# Mutations in a nanobody directed at Methylobacterium TonB

The nanobody covered a surface of Methylobacterium TonB made up of several strands, the neighbouring helices and a loop near the N-terminus. The target sequence may represent a single domain of the protein.

Target sequence: MSSRLLTHGTVLLGLLLVPWPAQARTGVTPAVRNWLSALVTRIDAVDRTDRRGETRGAAGTVVVRVAIAPDGSVRQAEIESSSGSPGLDRRALRAVRGASPFKPPPAELLAETGVADLSVPVQFGP

Starting nanobody: DVQLQASGGGSVQAGGSLRLSCVASQNIQGFITMGWYRQVPGSQRERVALIFLEFPDYAGSVEGRFTISRDNAKNSIYLQMNNLKPEDSAVYYCRARGSGEYWGQGTQVTVSS

A model of the two together, with the target as the first chain:
Amino acid sequence: MSSRLLTHGTVLLGLLLVPWPAQARTGVTPAVRNWLSALVTRIDAVDRTDRRGETRGAAGTVVVRVAIAPDGSVRQAEIESSSGSPGLDRRALRAVRGASPFKPPPAELLAETGVADLSVPVQFGP
Amino acid sequence: DVQLQASGGGSVQAGGSLRLSCVASQNIQGFITMGWYRQVPGSQRERVALIFLEFPDYAGSVEGRFTISRDNAKNSIYLQMNNLKPEDSAVYYCRARGSGEYWGQGTQVTVSS
């Protein structure tokens, strides 16, 4: 069982201090990696400030399909893969939608469709 | 334009192991989310495992038994499946998502009791 004392990685600086090899392991450019890290941090921050208690203690993953416009606004957000919990599903959608606008996506994420169309696994843990 | 080739399926006894491979025709640097889904005939595809950035994510039914990994040098992702159960029998599809979405053709996994 891995003991993780890095739970205070909810702060952006904490994420940047994780000793993971950067771009070579993910296969993404530094611009994309930095943007995705900011995206994750933003969603987490919104979720933490929007604690309504409805899913307290529940665990699961909701995969949210999100389309993000060049200006960073969310154009579409929908459940791609349910957690099996309607409460967690609603919470995930609120966090993703409430995080709009994000920072503008890097150009390489816009190349095919003009939007950054992502499958974001939103994890809720014990 | 991007082709994903899944392989490594087969028949095994319950408790056995298999390793699935998915090779992309281009480098996988631009794919934000890659992973594996599975489908039993007559059912919807279900998520098995994903890699988002460097973080793996697993369906609850496979957590602790399956491990997803990524090898950028080989333009591949893998799914190591241990302690297989009959309910794991399905066609397994790899998927890559970035500026577009791509699916492999699938590879059959059959687990006998």

Residues were numbered sequentially along each chain, without an antibody numbering scheme. Every structure and effect described here was computed rather than measured. Each design was made from, and compared with, the current lead, initially the starting nanobody.

## 1. E54F

With E54F, the nanobody was predicted to grip the target less well. In CDR2, E54 had lain against target T26 and formed a salt bridge with target R33. Phenylalanine cannot supply that charge, a plausible cause, although the mutant could not be placed reliably on the target.

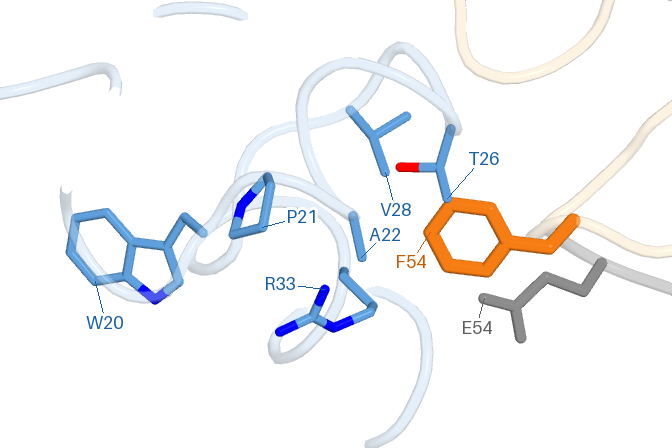
E54F near target T26 and R33, with the old side chain in gray, the new one in orange and target residues in blue. The close-ups each come from a single predicted structure, whose polar contacts are dashed; the text goes by what most predictions agree on, which may be fewer bonds.

## 2. Q29N

Predicted affinity after Q29N was essentially unchanged, and the current lead was retained. Both amides rested against target G27, suggesting that this CDR1 position did not need the extra length of glutamine.

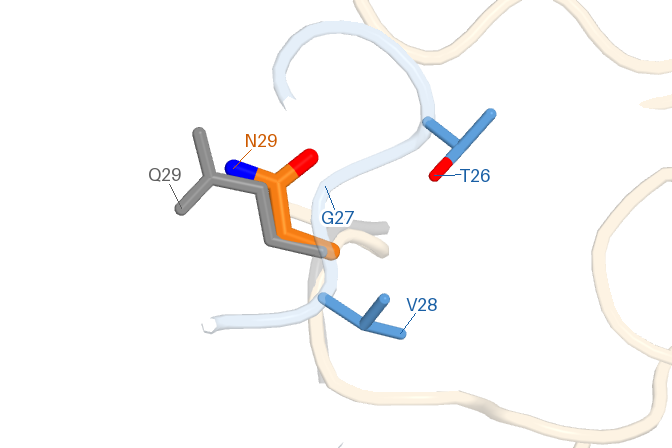
Q29N beside target T26, G27 and V28.

## 3. T33S and R95N

Our calculations indicated that T33S with R95N disfavored complex formation. T33 in CDR1 and R95 in CDR3 had both hydrogen-bonded to target S119, and R95 had formed a salt bridge with target E80. Asparagine is short and uncharged, so probably could not replace arginine, but no dependable binding arrangement emerged and neither mutation was tested alone.

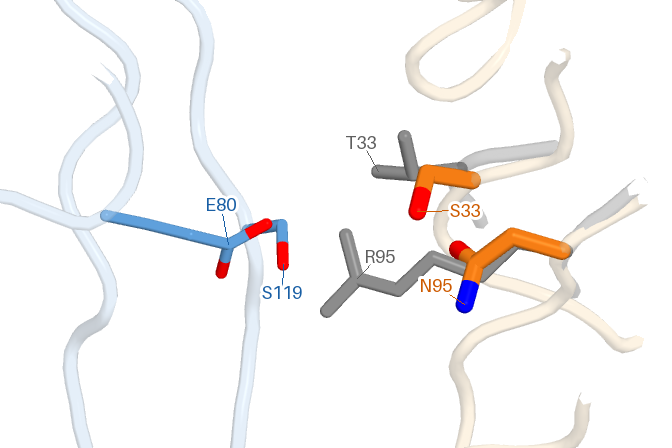
T33S and R95N, laid onto the earlier design's pose, with target E80 and S119.

## 4. L50F and D57G

The design carrying L50F and D57G was modelled as likely looser than the current lead. In CDR2, L50 had contacted target V63 and D57 had hydrogen-bonded to target Q123. The pair added bulk at one site and removed a side chain at the other; with the resulting complex uncertain, their effects could not be separated.

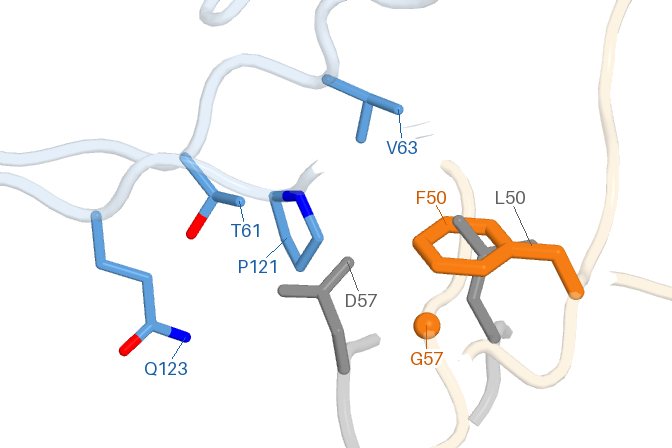
L50F and D57G with target T61, V63, P121 and Q123.

## 5. R97K

The R97K variant was kept as the new lead, with far better predicted binding. Like arginine, lysine at this CDR3 position formed a salt bridge with target D117 and a hydrogen bond with target S119. It remained near the positive target R65 but stopped pressing against it, and now lay against target L118. The slimmer cation may have fitted better, although the size of the gain was not obvious from these contacts.

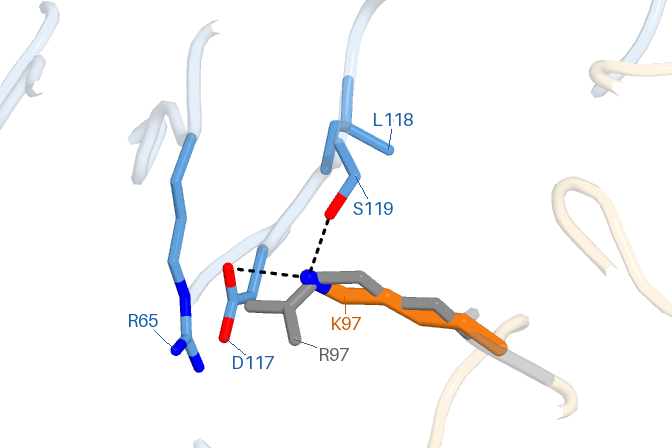
R97K among target R65, D117, L118 and S119.

## 6. L50V

With L50V, the computed grip on the target was far weaker. Leucine had reached target V63, whereas the shorter valine made no lasting contact. Elsewhere, binder Q29 lost a backbone hydrogen bond to target V28 and binder E54 lost contact with target T26, so the damage may have involved a wider shift.

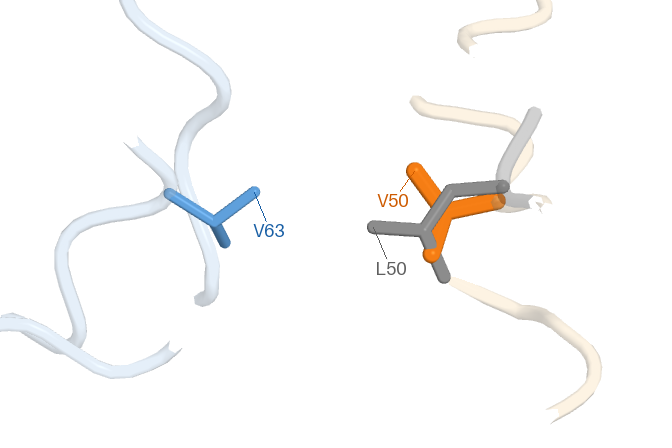
L50V opposite target V63.

## 7. F52W

Predicted affinity after F52W improved, and this design became the current lead. In the preceding lead, this CDR2 phenylalanine had contacted only target P121. Tryptophan also reached target L36 and V40 and hydrogen-bonded to the backbone of target S119. Its larger ring and NH donor probably suited a hydrophobic patch edged by exposed backbone. Binder L50 lost its contact with target V63, suggesting that this contact alone did not explain the previous design's result.

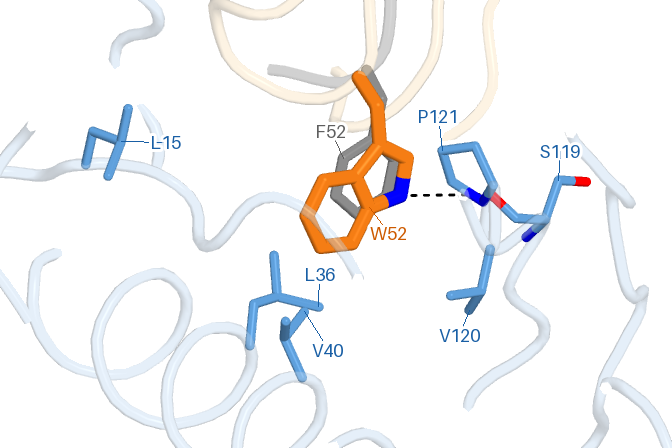
F52W with target L36, V40, S119 and P121.

## 8. E101W

Our calculations indicated that E101W strongly disfavored complex formation. In CDR3, E101 had formed a salt bridge with target R65. Tryptophan lay against target R65, L118 and S119 and hydrogen-bonded to target D117, while binder R95 lost its hydrogen bond to target S119. The added contacts apparently could not compensate for removing a negative charge near target R65 and binder R95 and K97.

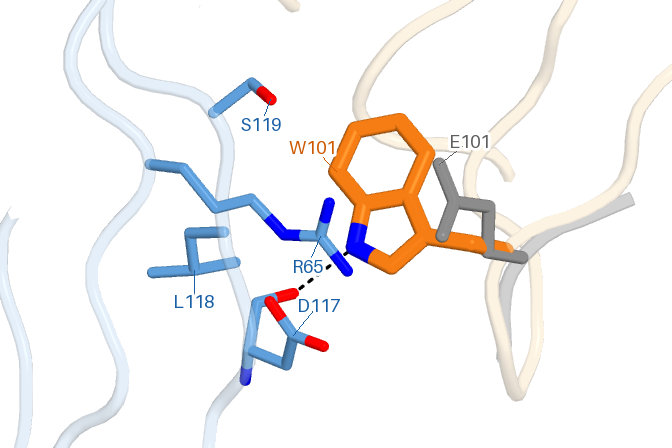
E101W with target R65, D117, L118 and S119.

## 9. I32F and L53D

Together, I32F and L53D gave a binder expected to be far looser than the current lead, with no trustworthy placement on the target. I32 in CDR1 had contacted target L36, and L53 in CDR2 had contacted target T26, V28 and L36. Either a bulky ring or a charge could have disturbed this largely nonpolar region.

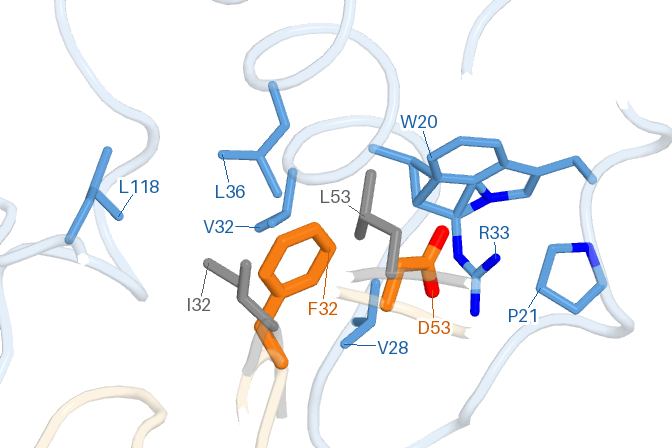
I32F and L53D near target V28, V32, R33 and L36.

## 10. G30S and M34L

The variant combining G30S and M34L was carried forward as the new lead, its predicted binding being far better. Both positions lay in CDR1. Glycine had only grazed target V28, serine brushed target G27 and V28, and neither residue at position 34 made sustained target contact. Binder Q29 gained a backbone hydrogen bond to target T26, while binder E54 lost a hydrogen bond to that residue. These small changes did not explain the gain. An effect on loop shape was possible, but neither mutation could be credited alone.

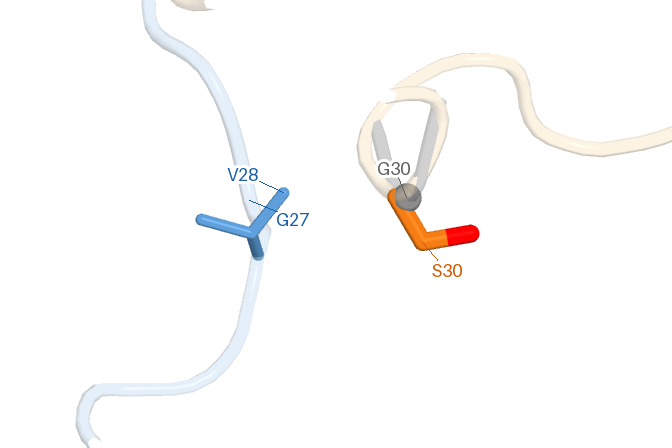
G30S beside target G27 and V28.

## 11. I32L

With I32L, the nanobody was predicted to hold the target far less well. Isoleucine had nestled against target V32, L36 and L109; leucine kept L36 but exchanged the others for target V28. Because the two side chains are isomers, the result suggested that branching geometry mattered here beyond hydrophobicity.

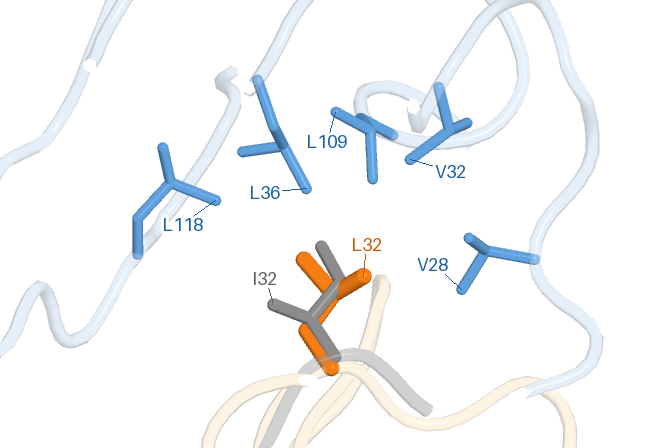
I32L among target V28, V32, L36 and L109.

## 12. K97T and S99R

Computed affinity after K97T and S99R was greatly reduced. Threonine lost the lysine's salt bridge with target D117 and its contact with target L118, only skimming target S119. Further along CDR3, arginine replaced the serine's contacts with target L109 and E112 by a salt bridge to E112. The new ion pair apparently did not offset the losses, although the mutations were not separated.

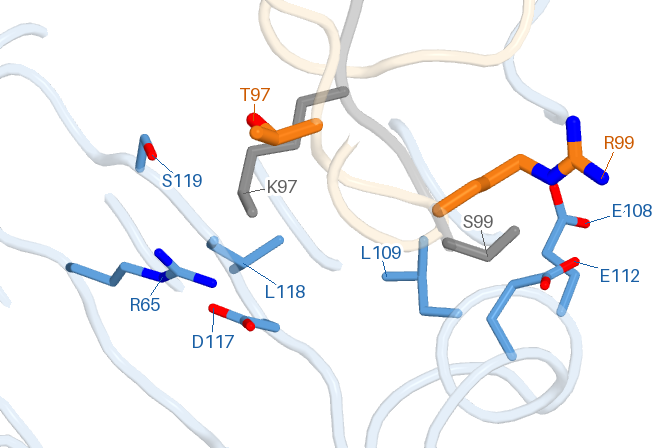
K97T and S99R with target L109, E112, D117, L118 and S119.

## 13. S99A

Our calculations indicated that S99A was roughly neutral toward complex formation, so the current lead stood. Alanine kept the contact with target L109 but lost that with target E112, which gained a hydrogen bond from binder Y102. The serine hydroxyl therefore seemed dispensable.

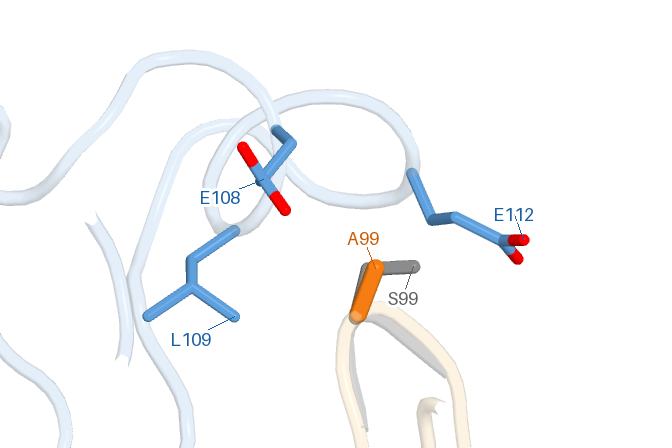
S99A near target E108, L109 and E112.

## 14. L53F

The L53F design was modelled as likely looser than the current lead. Phenylalanine preserved the leucine's contacts with target T26, V28 and L36 and added target R33, but neighbouring binder E54 lost contact with target W20. The ring may have been too bulky for this site despite touching more of the target.

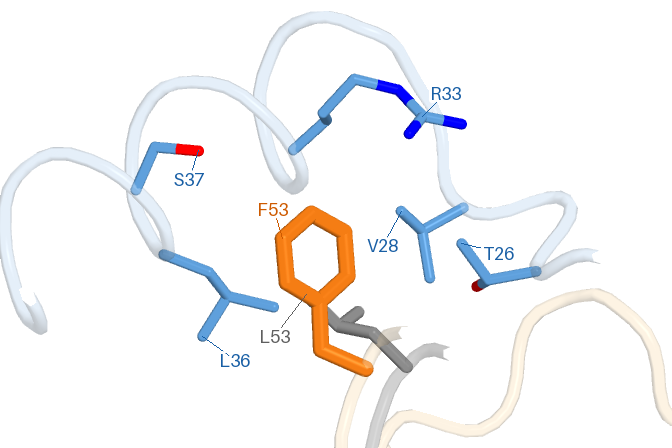
L53F with target T26, V28, R33 and L36.

## 15. F31W

The F31W variant was dropped, as it was predicted to bind less well. This CDR1 phenylalanine had made only glancing contact with target T26 and V28, and tryptophan only with T26. Adjacent binder I32 lost contact with target V32, so the larger ring may have acted indirectly by shifting the loop.

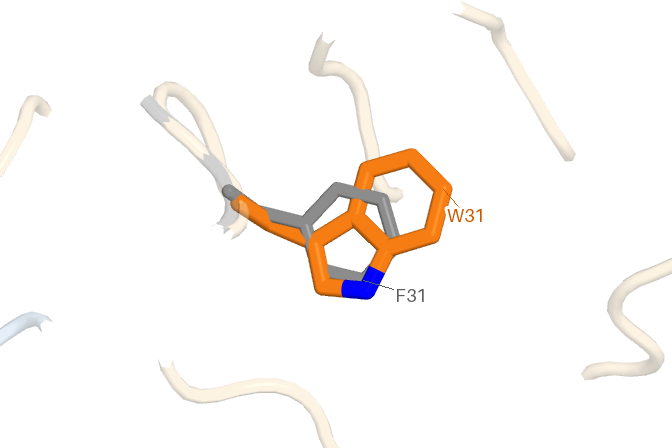
F31W, with no target residue close enough to be drawn.

## 16. E101I

With E101I, the predicted grip on the target weakened. Isoleucine gave up the salt bridge with target R65 and scarcely reached target D117. As with tryptophan at this position, loss of the negative charge was the likeliest explanation.

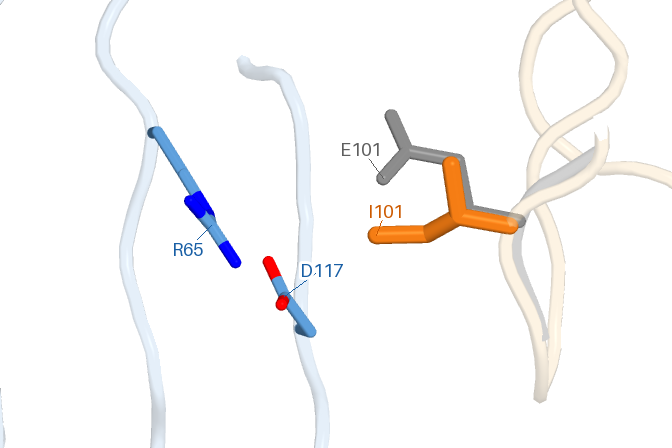
E101I near target R65 and D117.

## 17. D57L

Predicted affinity after D57L stayed about the same, and the mutation was not adopted. In the current lead, aspartate had touched and hydrogen-bonded to target T61. Leucine instead lay against target P121, while binder F55 gained contact with target L15. Nonpolar contact seemed to replace the polar interaction at little cost.

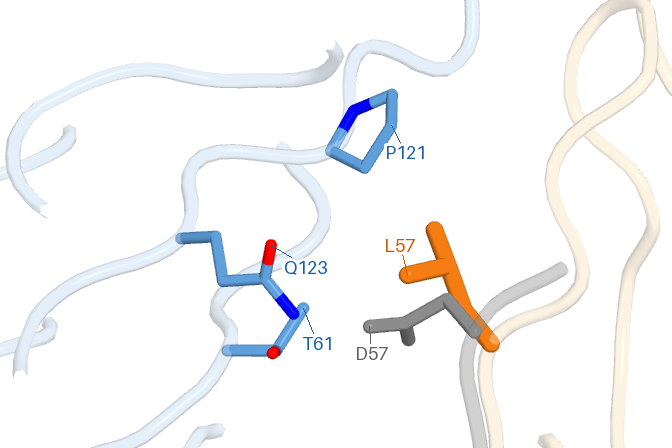
D57L with target T61, P121 and Q123.

## The resulting nanobody and the target's preferences

The best design overall was design 10, which carried G30S, M34L, F52W and R97K. It was predicted to bind far better than the starting nanobody, and its interface was modelled with confidence.

Final nanobody: DVQLQASGGGSVQAGGSLRLSCVASQNIQSFITLGWYRQVPGSQRERVALIWLEFPDYAGSVEGRFTISRDNAKNSIYLQMNNLKPEDSAVYYCRAKGSGEYWGQGTQVTVSS

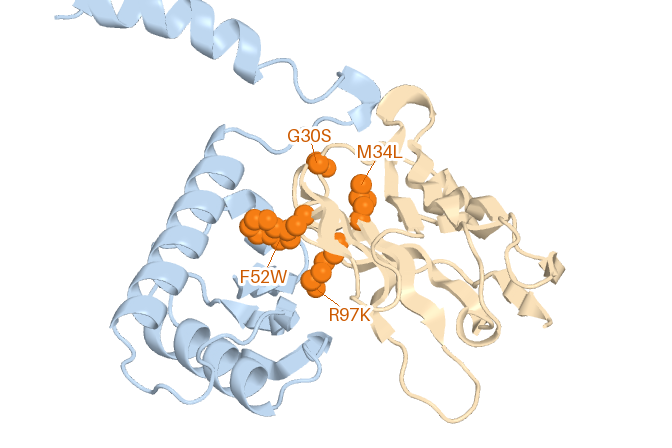
The whole final complex, with the target in pale blue, the nanobody in pale orange and the side chains that differ from the start as orange spheres.

The predictions favored closely fitted hydrophobic side chains around target L36: binder I32 towards target V32 and L109, binder L53 towards target V28, and binder W52 towards target V40 and P121, with a hydrogen bond to the target S119 backbone. They also favored complementary charges, with binder K97 facing target D117, binder E101 facing target R65 and binder E54 facing target R33. Binder R95 paired with target E80, though its importance was never isolated. Leucine was preferred to valine at binder position 50, and S30 with L34 was favored as a pair.

Binder positions 29, 57 and 99 tolerated asparagine, leucine and alanine, respectively. The predictions argued against replacing binder E54 or E101 with hydrophobic residues, enlarging F31 or L53, or altering the branching of I32, even where the replacement offered new contacts.